Side-chain swaps in a minibinder designed against SdhE

The target was the FAD assembly factor SdhE from Ruminobacter.

Target sequence: MKTESQWDSLKWKSRRGMKELDLMLEPYVNDYLPQASDQEFDEYNTFLDCTDLELVRYLLRRQTPVDPLVVKVVNSIIAYHEKILKENIG

Starting binder sequence: SYDVYFEKIDEIREALRTQEFTLVELYPIWLEMGNVLLDFVDAIERAIEEAEEAGDDEEVERLEEIMERFEKAYAEASDALAAAYEKAKAQ

Predicted structure:
Amino acid sequence: MKTESQWDSLKWKSRRGMKELDLMLEPYVNDYLPQASDQEFDEYNTFLDCTDLELVRYLLRRQTPVDPLVVKVVNSIIAYHEKILKENIG
Amino acid sequence: SYDVYFEKIDEIREALRTQEFTLVELYPIWLEMGNVLLDFVDAIERAIEEAEEAGDDEEVERLEEIMERFEKAYAEASDALAAAYEKAKAQ
């Protein structure tokens, strides 16, 4: 059970200043993550400890994270976006 | 040289500013922009490391200036992408 303050903090942390990262992260945080478990919330919060360049490398699959928890989150974000794009092509 | 990275990112920026795109079309553009960035960063960070190992302070300064200029160019393309996404979402 995450509080409003925890959600506000996570949304703030998700805004990286690289606008293309924000475009990938904001829909995930706003549209997917509220339906996800508290565990997924905590895992995503940990993923955000990576640097902006690390996040870009991971999301473009140019580098595989060492931490399998980070791998899980990266896969979840990519899967979310691919699903949304597929649904909007139709 | 690093001119190819500037040319690619400027071309992407101009396309984003002058054409209309759907969300489907913007996703591969996002991927291309990220790959241009990472190719540039990989090349220039390697060059900076080599210049530092050689003790070539003038080359380090030159490369850091190039990196700063690219970061500005990339930020402009990133802003254009964000604007194109907002426009596409309003459709």

All structures and outcomes here were computed, with predictions rather than laboratory measurements deciding each comparison.

The first candidate, L31K/S78G, was predicted to bind far more tightly than the starting design. Lys31 rested against target Leu60, as leucine had. Ser78 had hydrogen-bonded to target Lys19 and Glu20, whereas Gly78 only grazed Lys19, and binder Leu38 lost contact with Leu60. These contacts did not explain the gain, and neither swap could be credited alone. Both were carried forward in the reference, the best design so far.

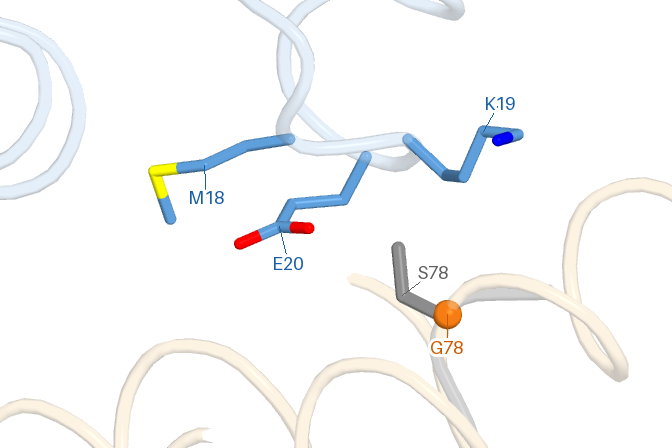
S78G beside target Met18, Lys19 and Glu20, with the old side chain gray, the new one orange and target residues blue. These views use one predicted model apiece and draw its polar contacts as dashes; a bond that most other predictions lack is treated as absent in the text.

For V4I, predicted affinity showed no real departure from the reference. Neither valine nor isoleucine at this position in the binder's first helix made lasting contact with the target, which probably made the extra carbon irrelevant. The swap was not kept.

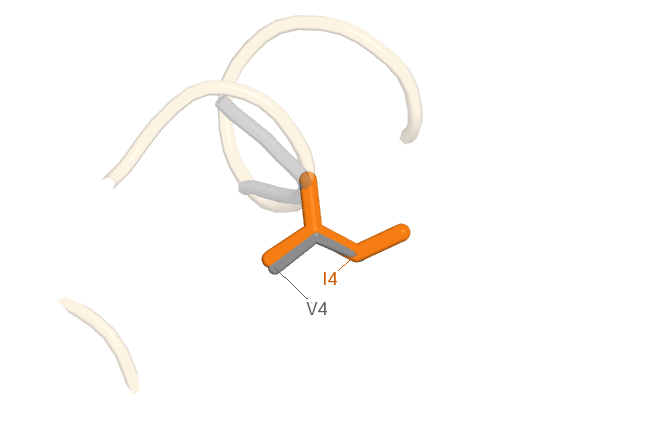
V4I, with no target residue near enough to be drawn.

In silico, K31V/D42S lowered affinity. Val31 still lay against target Leu60, but Ser42, short and uncharged, could not replace the salt bridges from Asp42 to target Arg57 and Arg62. Binder Val24 picked up a contact with target Asn88. Either swap could have caused the decline, and the reference stood.

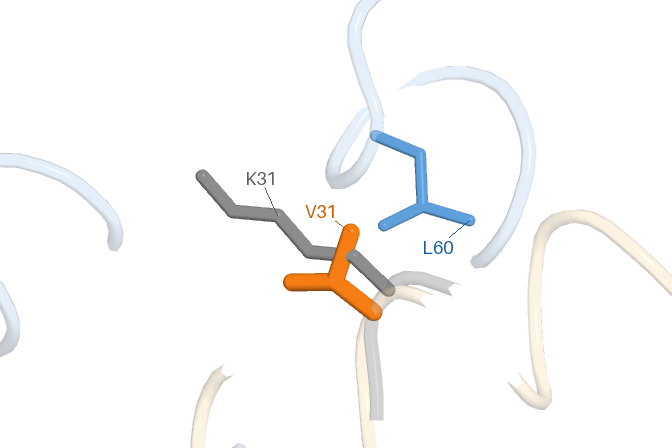
K31V beside target Leu60.

With L38N, predicted engagement of the target waned sharply, and no reliable binding arrangement emerged. Leu38, in the binder's second helix, had nestled against target Val56, Arg57 and Arg62. Valine and the hydrocarbon stems of arginines offer a greasy surface, which a short, polar asparagine presumably covered poorly. The candidate was dropped.

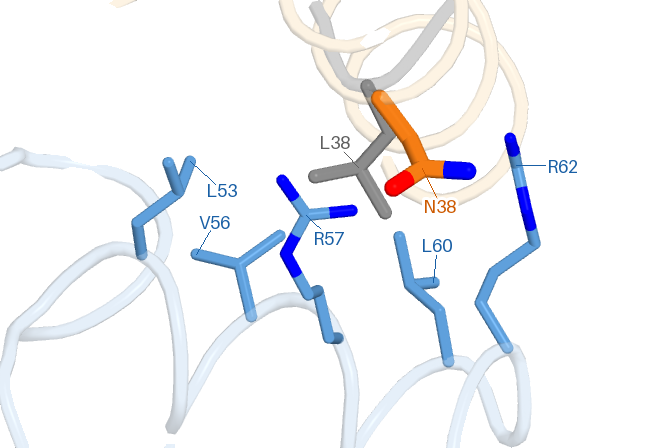
L38N laid onto the reference pose, among target Leu53, Val56, Arg57, Leu60 and Arg62.

Modeled alone, K31V appeared to impair binding and was discarded. Both side chains touched target Leu60, so the contacts offered no explanation, although lysine's longer reach or greater helix propensity may have mattered. This swap was thus enough to produce a decline, leaving the cost of D42S unresolved.

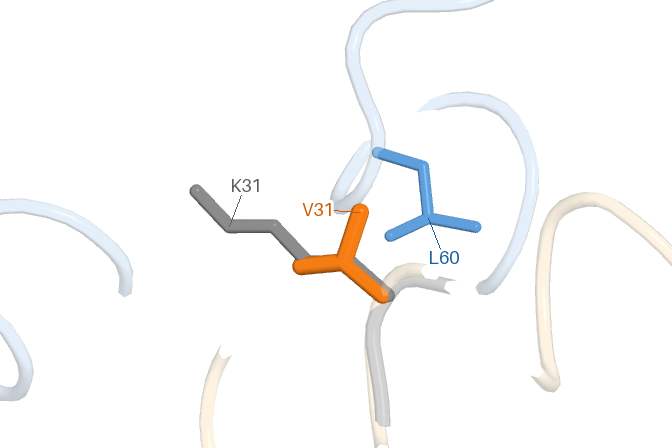
K31V on its own, next to target Leu60.

M33H was predicted to give a tighter binder than the reference. Met33 had made no lasting target contact, while His33 just reached target Glu20, offering a potential hydrogen-bond donor to that acid. Binder Tyr27 gained contact with target His81, and binder Trp30 with target Leu59, although binder Leu81 parted from Glu20. The benefit may have come partly from this resettling. The candidate became the reference.

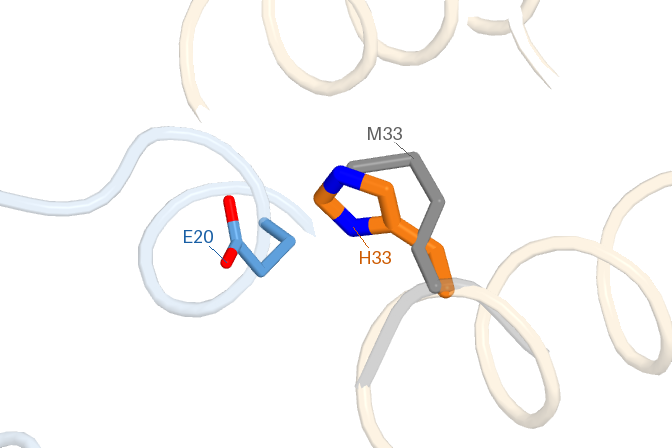
M33H near target Glu20.

For A75D, the affinity prediction was an improvement over the reference. Neither alanine nor aspartate at this third-helix position held any target residue. Binder Trp30, however, gained a hydrogen bond to the side chain of target Glu20 and a contact with target Leu23, suggesting an indirect effect on how the helices were seated. Asp75 was carried forward with Lys31, His33 and Gly78.

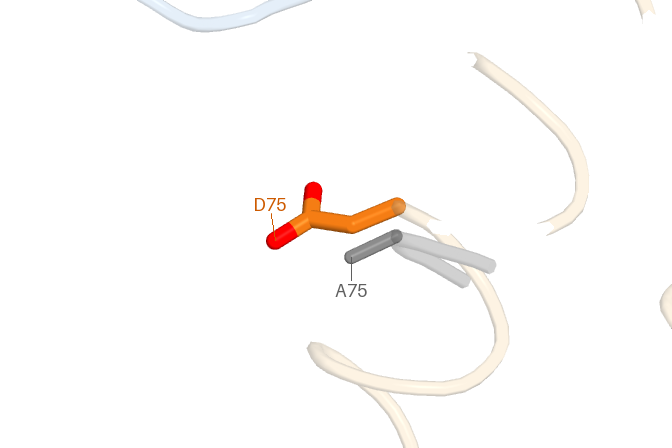
A75D, with no target residue within drawing range.

By computation, D42V/Y74F greatly lowered affinity and left the binder without a dependable placement. Valine removed the charge that had paired with target Arg57 and Arg62. Tyr74 had leaned on target Met18 and hydrogen-bonded to Glu20, and phenylalanine kept its ring but lacked the hydroxyl. Either loss could have mattered, and neither swap was kept.

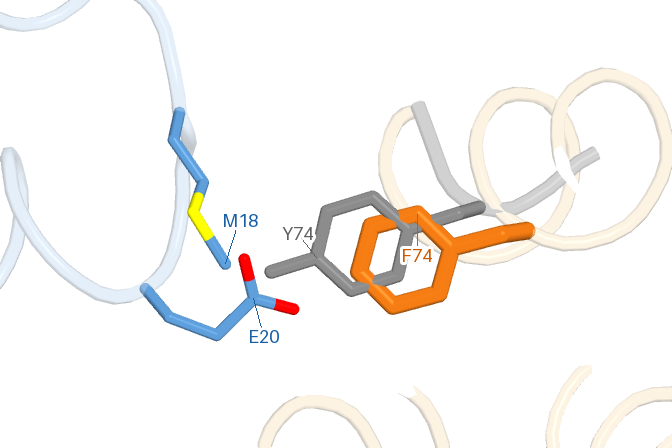
Y74F beside target Met18 and Glu20.

Modeled engagement fell steeply with L38F/D79Q, which also yielded no trustworthy complex. A rigid phenylalanine ring may have been too bulky for leucine's place against target Val56, Arg57 and Arg62, while neutral glutamine could not reproduce the salt bridge from Asp79 to target Lys19. The two effects were not separable, and the reference was unchanged.

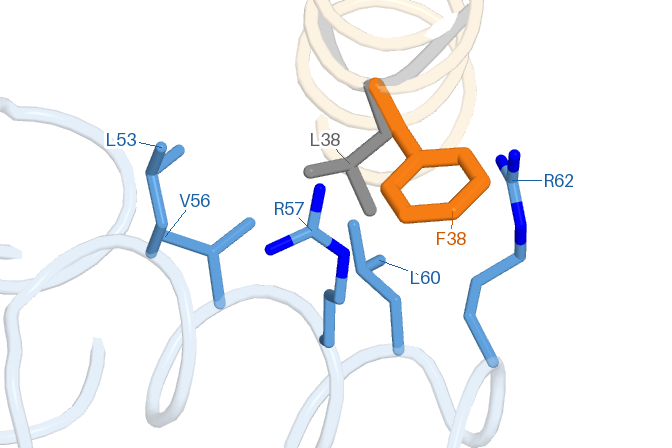
L38F laid onto the reference pose, facing target Leu53, Val56, Arg57, Leu60 and Arg62.

Y74P appeared to weaken binding in the model. Proline gave up tyrosine's contact with target Met18 and its hydrogen bond to Glu20, which it only brushed, and it may also have strained the third helix. Binder Trp30 lost a hydrogen bond to Glu20, and binder Leu23 and Tyr27 lost target Asn88 and His81, respectively. New contacts from binder His33 to Glu20 and binder Asn35 to target Arg62 evidently did not compensate. Tyr74 stayed.

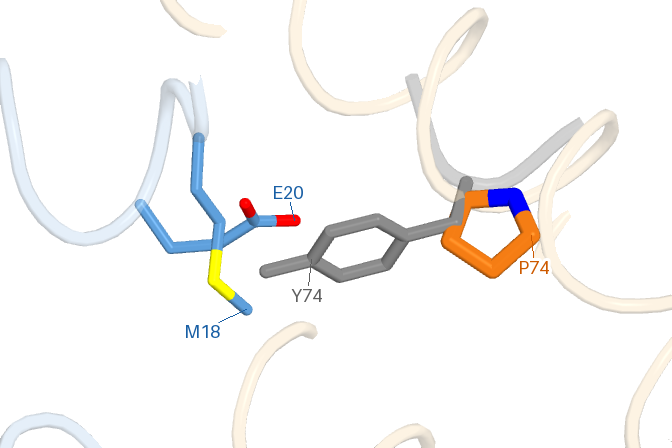
Y74P next to target Met18 and Glu20.

L23A/D39A was predicted to bind far more loosely than the reference, with no settled position on the target. Binder Leu23 had touched target Asn88, and Asp39 had formed a salt bridge with target Arg62. Alanine offered neither the reach nor the charge, but the share of each swap was unknown. Both were set aside.

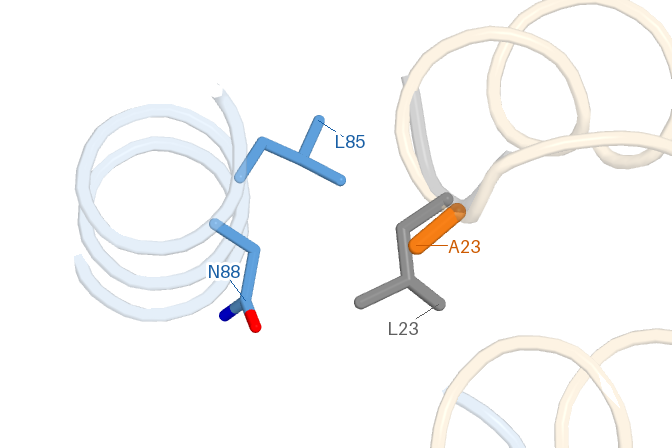
L23A laid onto the reference pose, near target Leu85 and Asn88.

For E45T, computed affinity was about level with the reference. Glu45 had only skimmed target Leu53, and threonine made no persistent contact. Binder Leu23 also let go of target Asn88, suggesting that neither contact contributed much. The swap was not adopted.

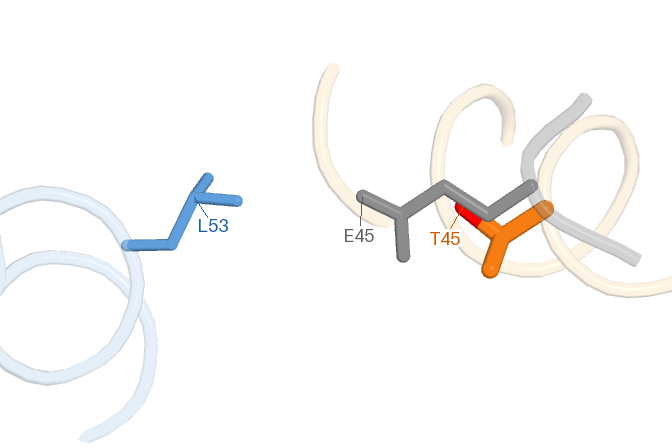
E45T near target Leu53.

In silico, L23R/Y85V reduced affinity severely. Arg23 traded leucine's contact with target Asn88 for glancing ones with target Ile84 and Leu85, nonpolar partners for a charged group. Binder Tyr85 had covered target Leu23 and His81, and the smaller valine held neither. Binder Trp30 also lost target Leu23 and Leu59. Thinner hydrophobic packing was a plausible cause, though it could not be assigned to one swap, and the candidate was dropped.

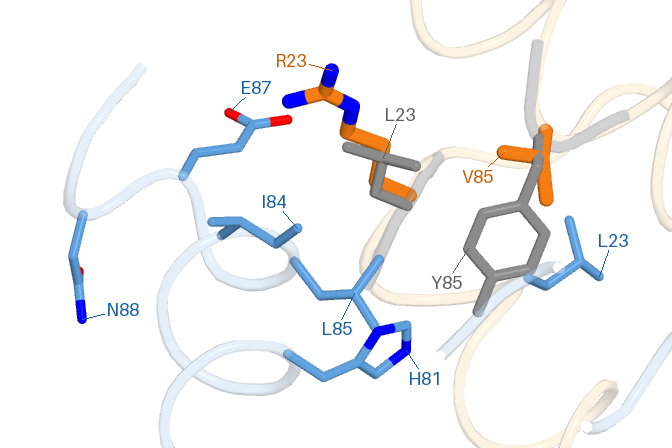
L23R/Y85V with target Leu23, His81, Ile84, Leu85, Glu87 and Asn88.

Predicted engagement dropped markedly with L38Q, and the binder could not be placed with confidence. Glutamine was longer than asparagine but again brought a polar amide to where leucine had met target Val56, Arg57 and Arg62. Together, the variants at this position suggested a need for a nonpolar side chain of roughly leucine's shape. Leu38 was retained.

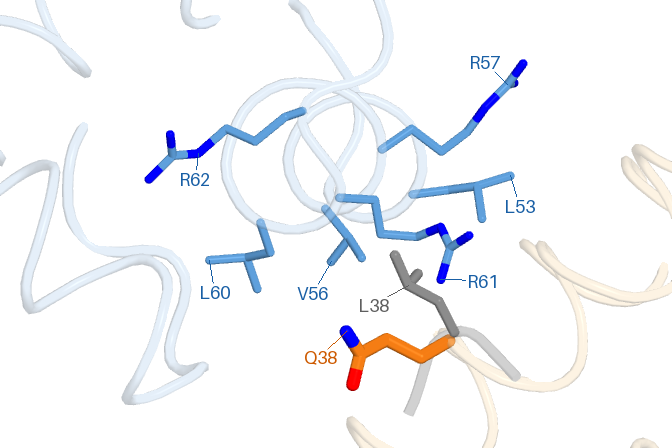
L38Q among target Leu53, Val56, Arg57, Leu60, Arg61 and Arg62.

When modeled, G34S/L81Y appeared to impair binding greatly. The backbone of Gly34 had hydrogen-bonded to target Glu20, whereas Ser34 pressed against target Leu60 instead. Tyr81 kept leucine's contact with target Leu23. Elsewhere, binder Trp30 lost a hydrogen bond to Glu20, binder Ala82 lost target Lys19, and binder Tyr85 lost target His81. Added bulk at either position may have pushed the helices off their seat. Neither swap was kept.

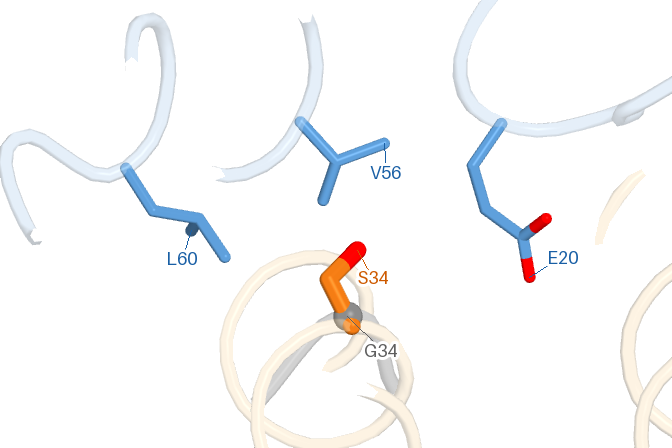
G34S beside target Glu20, Val56 and Leu60.

Y27A was predicted to be a looser binder than the reference. The tyrosine ring had lain across target His81 and Leu85, which alanine scarcely reached, and binder Tyr85 also lost His81. A large side chain seemed necessary to cover this target helix, and Tyr27 remained.

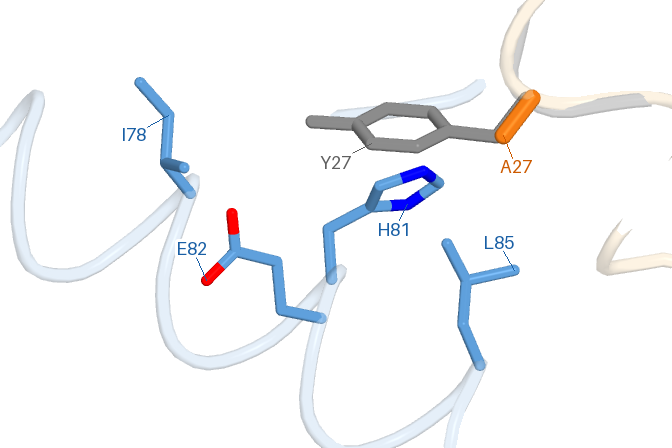
Y27A facing target Ile78, His81, Glu82 and Leu85.

For N35Q/D79Y, predicted affinity declined steeply, and no credible bound structure resulted. Asn35 had hydrogen-bonded to target Arg62, a geometry that the longer glutamine may have disturbed. Tyrosine removed the charge with which Asp79 had paired with target Lys19. Both candidates lacking Asp79 fared badly, but each carried a second swap, so its role remained an inference. The reference stood.

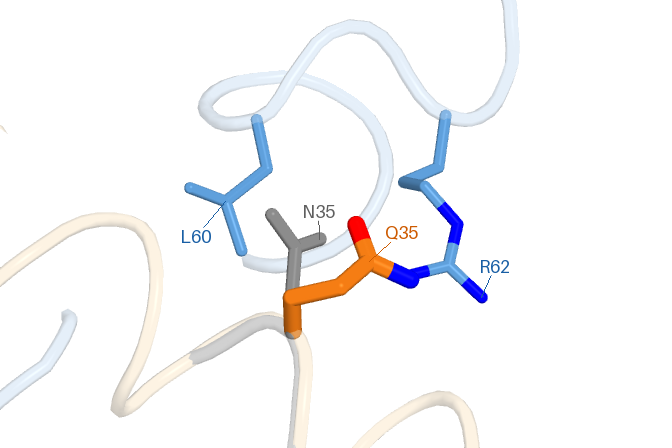
N35Q laid onto the reference pose, near target Leu60 and Arg62.

The best design overall was L31K/M33H/A75D/S78G, which had a confidently modeled interface and was predicted to bind far better than the start.

Final binder sequence: SYDVYFEKIDEIREALRTQEFTLVELYPIWKEHGNVLLDFVDAIERAIEEAEEAGDDEEVERLEEIMERFEKAYDEAGDALAAAYEKAKAQ

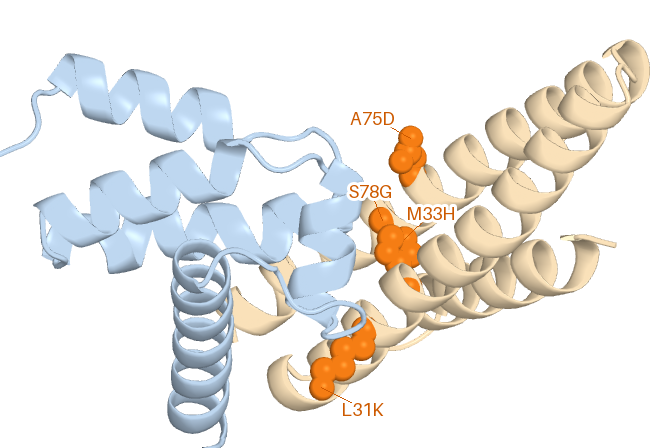
The final complex, with the target pale blue, the binder pale orange and the side chains that differ from the start as orange spheres.

Overall, the predictions favored a binder that met this target with its second and third helices. Single swaps supported leucine at binder position 38 against target Val56, Arg57 and Arg62, an aromatic ring at 27 over target His81 and Leu85, tyrosine over proline at 74, and lysine over valine at 31. They also favored His33 and the noncontacting Asp75. Target Glu20 was a hub, hydrogen-bonded in the final model by binder Trp30, His33, Tyr74 and the Gly34 backbone. Trp30, never swapped, also covered target Leu23, Met24, Leu59 and Leu60.

Less directly, paired swaps favored keeping binder Asp39, Asp42 and Asp79 opposite target Arg62, Arg57 and Lys19, along with Asn35 at Arg62, glycine at 34 and 78, and binder Leu81 and Tyr85 on target Leu23. The predictions argued against polar residues at binder position 38, trimming the interface aromatics and, more tentatively, neutralizing those aspartates or adding bulk at 34, 38 or 81. Binder positions 4 and 45 were indifferent to the swaps tried.